User: What surface of the target does this minibinder cover? The target is the hydrolase MESH1.

Target sequence: MALFSAPPSPLGDLLQTITFAAEKHIHQRRKNALKTPYINHPLGVAHILWFEAGVEDIATLQGAILHDTVEDTDTTFEELERHFGAEVTRIVKECTDDKHLPKMERKRLQIENAPHKSDKAKLVKMADKIYNLRDLQKEAPEGWTRERVEEYFVWAKKVTDGCKGVNGRLEAILAGIYAKGP

Starting binder: GASNEEQYRAKEIVKRAKLRHLEKHPEAAPYVVVEKEDLDDEEDIRALLARLGRKKEGREYIILFLEEILLEREKAPPFLLEAVEEALEALR

In silico complex, binder last:
């Protein structure tokens, strides 16, 4: 059956991307009190990029919407490339840790690699951290100690410092978050 | 503690079990909440499973999830099996 043969358009591309991500995350929940549907996170990251940072680049917004699909679901990079092409897939790859490495190595590499990521991946990374840091300021995830939240802020600052130089509005938002702290 | 390979294997087993469980029982989603940070290493995985073992609500769904993990018992590293059995004992 031939599906999805409509002409490409930015609106259509975004709607297709949202639909794909929502299906992949369909049973996933956040660890907040309300157990909100996980899809709210990647959509919220894309919304920060568009509304707060003025990012209109469709590939960047698609990367934001898809950024946890490989990490959290059975989605593969091959599947992403088939549906969304090489550029969007590269952004998602840059936002996905090497899961074969130990936790501390993965966290160290996020810091070390941040300044070397593409501009579009830096944008997604900064917005992702903004979303998560704001959540931590409102409510710690179930099972997190105050010390774990504080450590997350320290680590996140090191990562986002490496992403500077691509969007002054995201930098200003992050500076405010870090000045306020947990 | 567990080797890096064992921790990776445990993470993948739990991830697969969650996907299978929630496909069969979508209504279990609010009771079996697992984020990637719960699976980062042995300590995180043990803490997750211990916390699930202490839950008062959704216990039947949690038991079924833990049993999905045990379907891959032959591949599971010892620390994962220990933590799953401890959680099951607490729930039953």
């Amino acid at each position: 059956m031939a599906l999805f043969s409509a002409p490409p358009s930015p609106l259509g591309d975004l709607l297709q991307t949202i639909t794909f991500a929502a299906e992949k995350h369909i049973h996933q929940r956040r660890k907040n009190a309300l157990k909100t549907p996980y899809i709210n996170h990647p959509l919220g990251v894309a919304h920060i990029l568009w509304f707060e940072a003025g990012v209109e680049d469709i590939a960047t917004l698609q990367g934001a919407i898809l950024h946890d699909t490989v990490e959290d679901t059975d989605t593969t990079f091959e599947e992403l490339e088939r549906h969304f092409g090489a550029e969007v897939t590269r952004i998602v790859k840059e936002c996905t840790d090497d899961k074969h490495l130990p936790k501390m190595e993965r966290k160290r590499l996020q810091i070390e690699n941040a300044p070397h990521k593409s501009d579009k991946a830096k944008l997604v990374k900064m917005a992702d951290k903004i979303y998560n840091l704001r959540d931590l300021q409102k409510e710690a995830p179930e099972g997190w100690t105050r010390e774990r939240v504080e450590e997350y802020f320290v680590w996140a600052k090191k990562v986002t410092d490496g992403c500077k130089g691509v969007n002054g509005r995201l930098e200003a938002i992050l500076a405010g978050i870090y000045a306020k702290g947990p | 503690g567990a080797s890096n390979e064992e921790q990776y294997r445990a993470k993948e087993i739990v991830k697969r079990a969650k996907l299978r469980h929630l496909e069969k029982h979508p209504e279990a989603a609010p009771y079996v909440v697992v984020e990637k940070e719960d699976l980062d290493d042995e300590e995180d995985i043990r803490a997750l499973l211990a916390r699930l073992g202490r839950k008062k609500e959704g216990r039947e769904y949690i038991i079924l999830f833990l049993e999905e993990i045990l379907l891959e018992r032959e591949k599971a590293p010892p620390f994962l099996l220990e933590a799953v059995e401890e959680a099951l004992e607490a729930l039953r």

Advisor: It covers a highly charged patch of loops and helices. The target's Arg29, Lys31, Lys99, Lys103 and Arg106 supply positive charge, while Asp68, Glu71 and Asp72 form an acidic stretch. All structures and binding outcomes here are computed, not measured.

User: The first trial changes the binder's glutamate 12 to arginine, alanine 29 to arginine and aspartate 38 to methionine. Better or worse?

Advisor: Far worse, by prediction, with no reliable binding pose. The binder's Glu12 and Asp38 originally form salt bridges with the target's Lys99 and Lys31, and Ala29 lies against the target's Arg29. Removing acids and adding arginines probably suits these basic partners poorly, though no substitution is isolated.

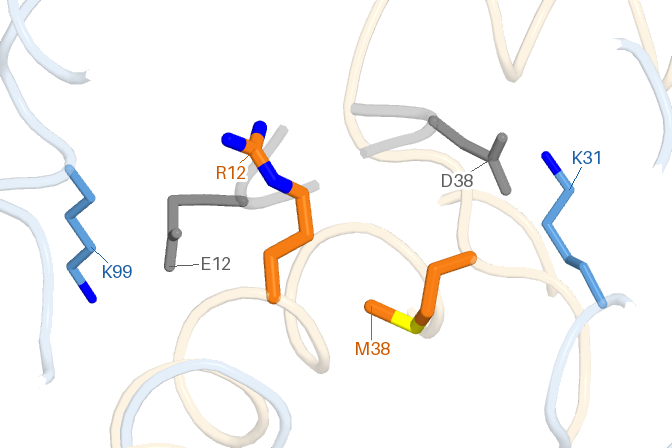
Glutamate 12 to arginine and aspartate 38 to methionine, overlaid on the earlier pose near Lys31 and Lys99, with old side chains gray, new ones orange and target residues blue. These views use one predicted model apiece and draw its polar contacts as dashes; the text counts only contacts that most of the models share.

User: Lysine 18 to phenylalanine: keep or toss?

Advisor: Keep; predicted binding improves, making this the running best. The lysine only grazes the target's Gln28, and the ring finds no lasting contact here, so local contacts don't explain the gain. Elsewhere, the binder's Glu35 gains a salt bridge with the target's Arg30.

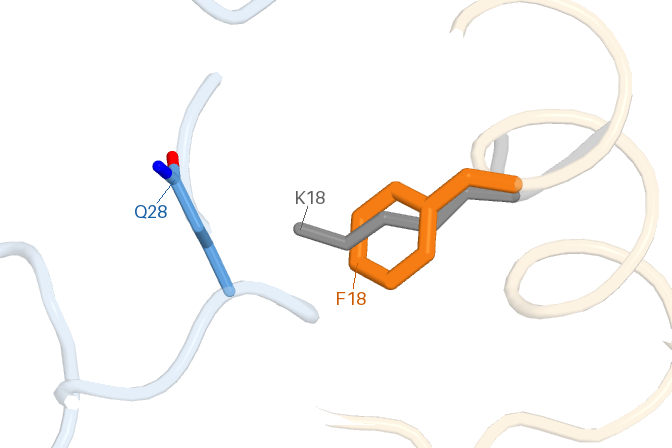
Lysine 18 to phenylalanine, beside the target's Gln28.

User: What happens to affinity with lysine 11 to tyrosine?

Advisor: Predicted affinity rises, and this substitution carries forward too. The lysine sits near the target's like-charged Arg106, whereas tyrosine hydrogen-bonds to the target's Glu71 backbone and rests against Lys99. The binder's Asp40 replaces Glu12 as Lys99's salt-bridge partner. Trading repulsion for a ring with a hydroxyl plausibly explains the gain.

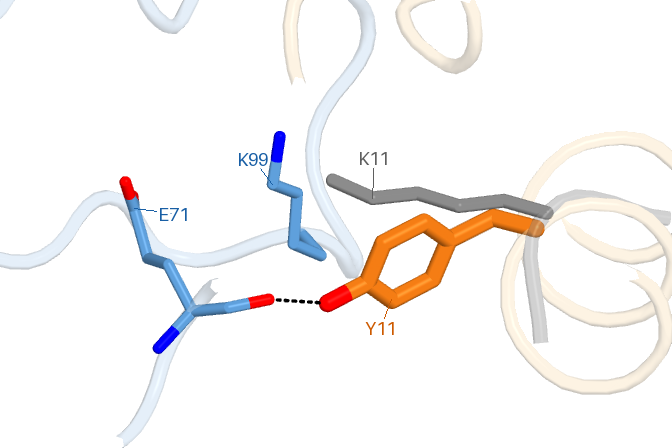
Lysine 11 to tyrosine, with the target's Glu71 and Lys99.

User: Would aspartate 38 to tyrosine bind better or worse than the running best?

Advisor: Far worse, the prediction says, and the binder has no dependable placement. This lone substitution removes the salt bridge to the target's Lys31, suggesting that a bulky neutral ring cannot stand in for the small acid.

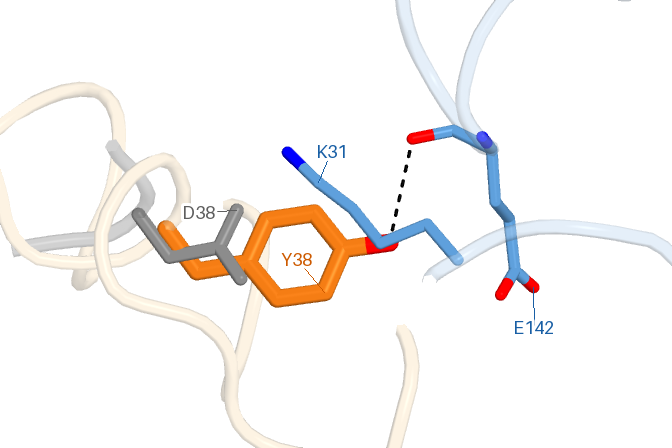
Aspartate 38 to tyrosine, near the target's Lys31 and Glu142.

User: Tyrosine 11 to phenylalanine, glutamate 37 to isoleucine and aspartate 40 to isoleucine: keep or toss?

Advisor: Toss; predicted binding worsens sharply, leaving the pose uncertain. Phenylalanine lacks the hydroxyl that reaches the target's Glu71, and isoleucine cannot make Asp40's salt bridges to the target's Lys99 and Arg106. The binder's Glu37, which touches the target's Trp144, changes too, so the blame can't be assigned.

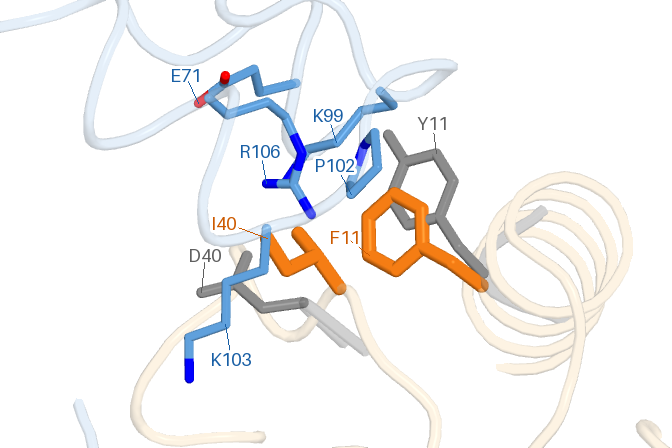
Aspartate 40 to isoleucine and tyrosine 11 to phenylalanine, overlaid on the earlier pose near the target's Glu71, Lys99 and Arg106.

User: How does affinity respond to lysine 36 to arginine, aspartate 40 to glutamate and arginine 51 to glutamate?

Advisor: Predicted affinity falls. The binder's Arg36 still pairs with the target's Asp68 but swaps its Glu71 bridge for Asp72. Glu40 bridges to the target's Lys103 instead of Lys99 and Arg106. Glu51 turns a repulsion from the target's Lys31 into attraction, but now faces the like-charged Glu142. Geometry may matter as well as charge.

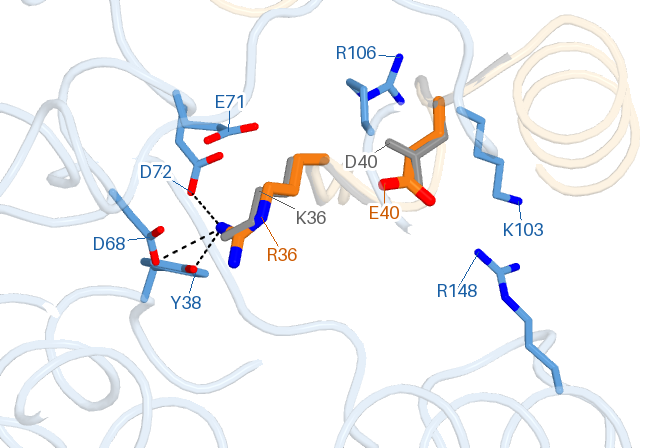
Lysine 36 to arginine and aspartate 40 to glutamate, with the target's Asp68, Glu71, Asp72, Lys103 and Arg106.

User: Is arginine 9 to glutamine better or worse?

Advisor: Neither; predicted binding is about the same, so the running best stands. This position in the binder's first helix has no persistent target contact with either side chain.

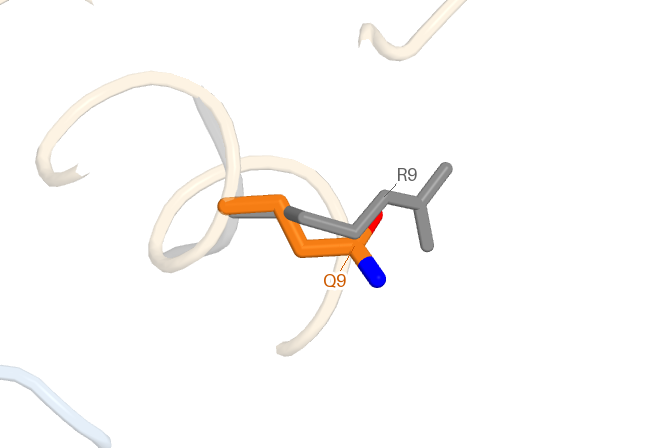
Arginine 9 to glutamine, with no target residue close enough to draw.

User: Keep or toss tyrosine 8 to phenylalanine?

Advisor: Either; predicted binding hardly changes, and the tyrosine stays. Both rings lie against the target's Lys99 and His100. The hydroxyl seems dispensable, which fits Tyr8 having already lost its hydrogen bond to His100 when Tyr11 entered the binder.

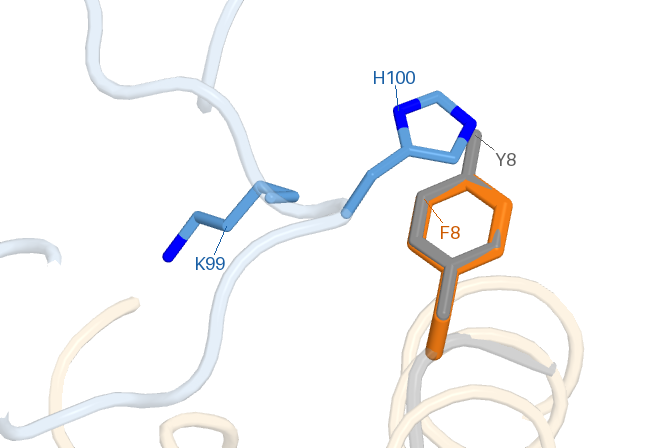
Tyrosine 8 to phenylalanine, beside the target's Lys99 and His100.

User: What do leucine 19 to glutamate, leucine 22 to isoleucine and proline 30 to leucine do to affinity?

Advisor: Predicted affinity falls steeply. The binder's Leu19 nestles against the target's Thr73 and Asp74, while glutamate only brushes that acidic stretch and may be repelled. Ile22 keeps contact with the target's His27, and Leu30 settles against its Arg29. However, the binder's Tyr11 and Lys15 lose hydrogen bonds to the target's Glu71 and Val70 backbones, respectively.

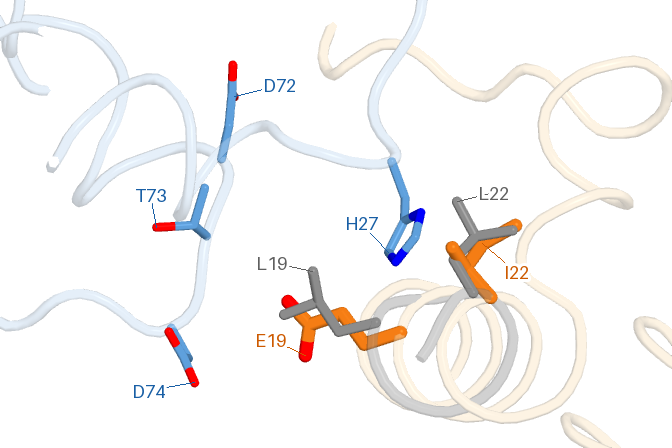
Leucine 19 to glutamate and leucine 22 to isoleucine, with the target's His27, Asp72, Thr73 and Asp74.

User: Would leucine 19 to glutamine, glutamate 23 to isoleucine and glutamate 37 to arginine beat the running best?

Advisor: No, the variant is predicted to be far worse. Neutral glutamine also loses the leucine's close fit, hinting that position 19 prefers a hydrophobic group. Ile23 gives up a faint contact with the target's His27. Arg37 still touches the target's Trp144 but brings positive charge near Arg30, which loses its bridge to the binder's Glu35. Any of these could contribute.

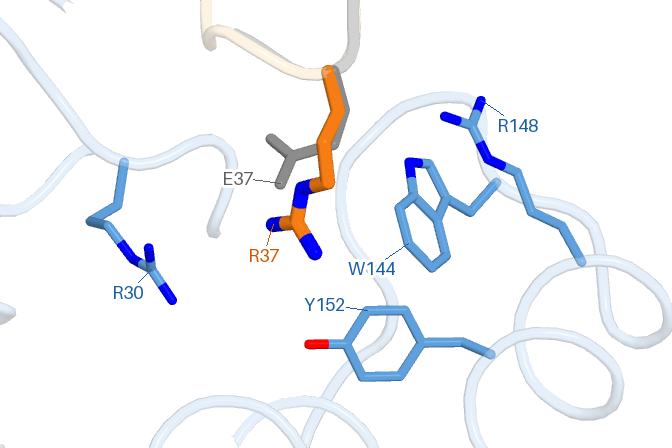
Glutamate 37 to arginine, near the target's Arg30, Trp144 and Arg148.

User: Lysine 36 to asparagine, aspartate 38 to glutamate and arginine 51 to tyrosine: keep or toss?

Advisor: Toss; predicted binding is much weaker, with no trustworthy pose. Asparagine cannot replace the lysine's salt bridges to the target's Asp68 and Glu71. Glutamate preserves the charge facing the target's Lys31 but adds length, and tyrosine replaces an arginine touching its Glu142. This combination can't tell us whether glutamate alone is tolerated.

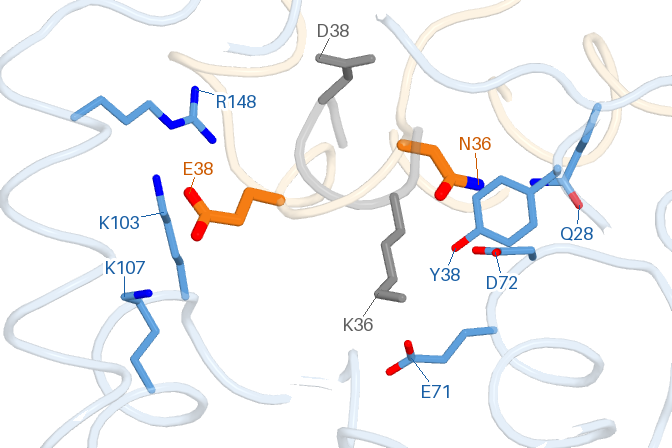
Aspartate 38 to glutamate and lysine 36 to asparagine, overlaid on the earlier pose near the target's Glu71, Asp72 and Lys103.

User: Where does affinity go with lysine 15 to asparagine, valine 33 to tryptophan and aspartate 40 to lysine?

Advisor: Far down, in the prediction, and no clear pose emerges. Asparagine may be too short for Lys15's hydrogen bonds to the target's Val70, Glu71 and Thr73 backbones. Tryptophan may crowd the valine's place against the target's Arg29, Lys31 and Lys35. Position 40 also turns positive beside the target's Lys99 and Arg106.

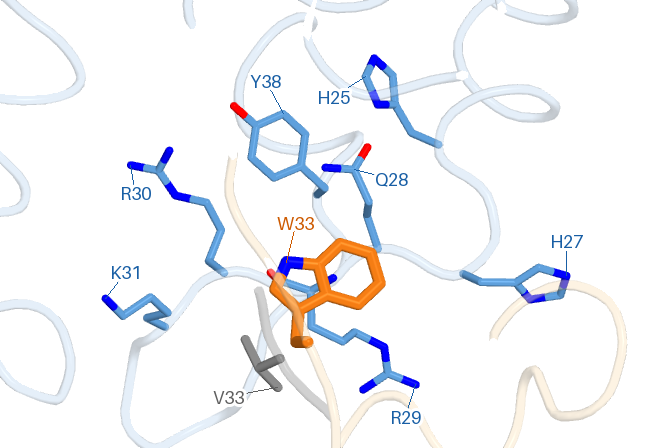
Valine 33 to tryptophan, overlaid on the earlier pose near the target's Arg29, Arg30 and Lys31.

User: Does leucine 22 to arginine bind better or worse?

Advisor: Worse, by prediction. Arginine keeps the leucine's contact with the target's His27 and adds a hydrogen bond to its backbone, so the contacts don't account for the decline. An extra hydrogen bond is no guarantee of improvement.

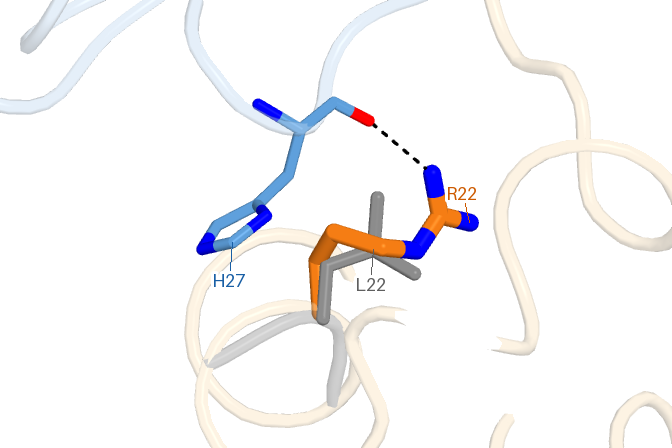
Leucine 22 to arginine, beside the target's His27.

User: Keep or toss arginine 9 to glutamine, leucine 22 to glycine and isoleucine 63 to valine?

Advisor: Keep; predicted binding improves, and all three enter the running best. The leucine's side-chain contact with the target's His27 gives way to a hydrogen bond from the glycine backbone, and the binder's Glu23 also bonds to His27. Removing bulk may allow a closer approach. Positions 9 and 63 make no lasting target contact, but the valine could act indirectly, so glycine can't take sole credit.

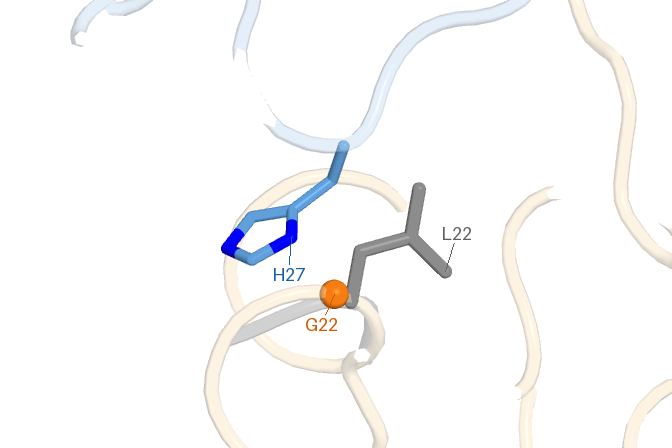
Leucine 22 to glycine, beside the target's His27.

User: What happens to affinity with glutamate 23 to arginine?

Advisor: Predicted affinity holds steady, and the glutamate stays. Its hydrogen bond to the target's His27 disappears, with arginine merely skimming His27 and Asp74. That bond may be worth little, or the binder's Lys15 may compensate by regaining close contact with the target's Thr73.

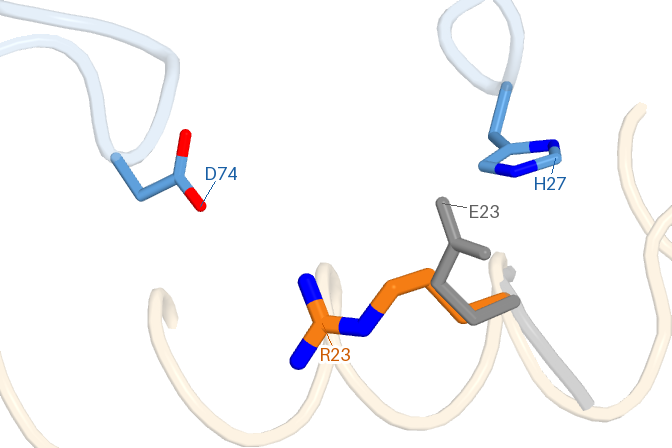
Glutamate 23 to arginine, near the target's His27 and Asp74.

User: How does aspartate 38 to arginine compare with the running best?

Advisor: It is predicted to bind far worse. The salt bridge to the target's Lys31 gives way to like-charge encounters with Lys31 and Arg148, despite a new hydrogen bond to the target's Glu142 backbone. Together with the tyrosine result, this suggests that the site favors a compact acid.

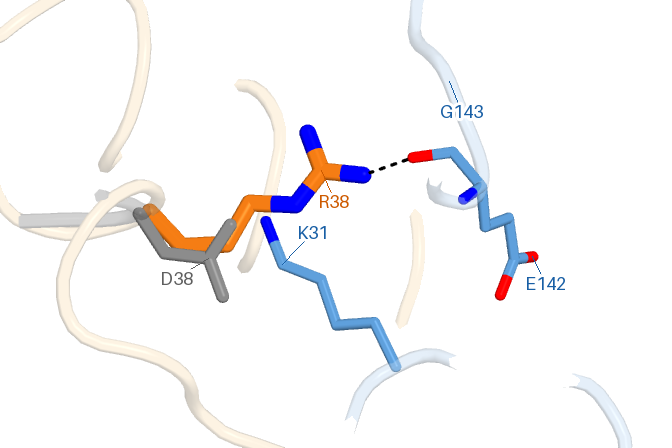
Aspartate 38 to arginine, with the target's Lys31, Glu142 and Gly143.

User: Lysine 15 to glutamate, lysine 36 to histidine and arginine 51 to glycine: keep or toss?

Advisor: Toss; predicted binding drops heavily, and the binder's position is unresolved. Both lysines engage the target's acidic stretch around Glu71. Glutamate cannot donate hydrogen bonds to backbone carbonyls, and a mostly neutral histidine is a poor salt-bridge partner. Glycine also removes the side chain touching the target's Glu142, so the causes remain entangled.

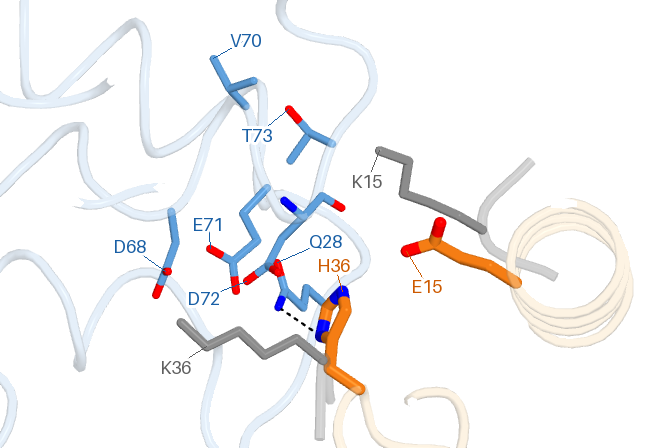
Lysine 36 to histidine and lysine 15 to glutamate, overlaid on the earlier pose near the target's Asp68, Val70, Glu71 and Thr73.

User: And what does arginine 51 to glutamine do to affinity?

Advisor: Predicted affinity stays about level, so the running best is unchanged. Glutamine replaces the repulsion from the target's Lys31 with a hydrogen bond and still touches its Glu142. Losing arginine's attraction to that glutamate may offset the benefit.

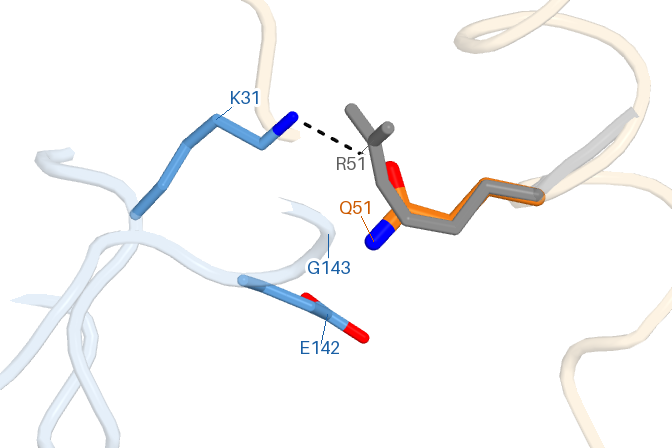
Arginine 51 to glutamine, with the target's Lys31, Glu142 and Gly143.

User: Which design comes out best overall?

Advisor: The one carrying arginine 9 to glutamine, lysine 11 to tyrosine, lysine 18 to phenylalanine, leucine 22 to glycine and isoleucine 63 to valine. It is predicted to bind far better than the start, with a confidently modelled interface in which the binder's Phe18 now rests against the target's Gln28.

Final binder: GASNEEQYQAYEIVKRAFLRHGEKHPEAAPYVVVEKEDLDDEEDIRALLARLGRKKEGREYIVLFLEEILLEREKAPPFLLEAVEEALEALR

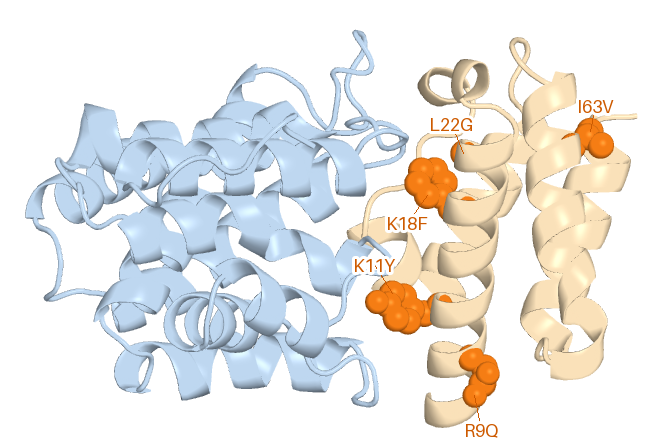
The final complex, with the target pale blue, the binder pale orange and side chains that differ from the start as orange spheres.

User: So what does this target want from a binder?

Advisor: The predictions favor charges matched to each part of the patch. The clearest case is the binder's Asp38 against the target's Lys31. They also favor keeping Asp40 beside the target's Lys99 and Arg106, and Lys15 and Lys36 toward its acidic stretch, although those positions change only in combinations.

In the binder's first helix, they favor tyrosine at 11, phenylalanine at 18 and either ring at 8. More tentatively, they favor leucine at 19 and glycine at 22, where the backbone meets the target's His27. Positions 9, 23 and 51 each tolerate an alternative. Avoid tyrosine or arginine at 38 and arginine at 22, and be wary of polar residues at 19 or new positive charges facing the target's lysines and arginines.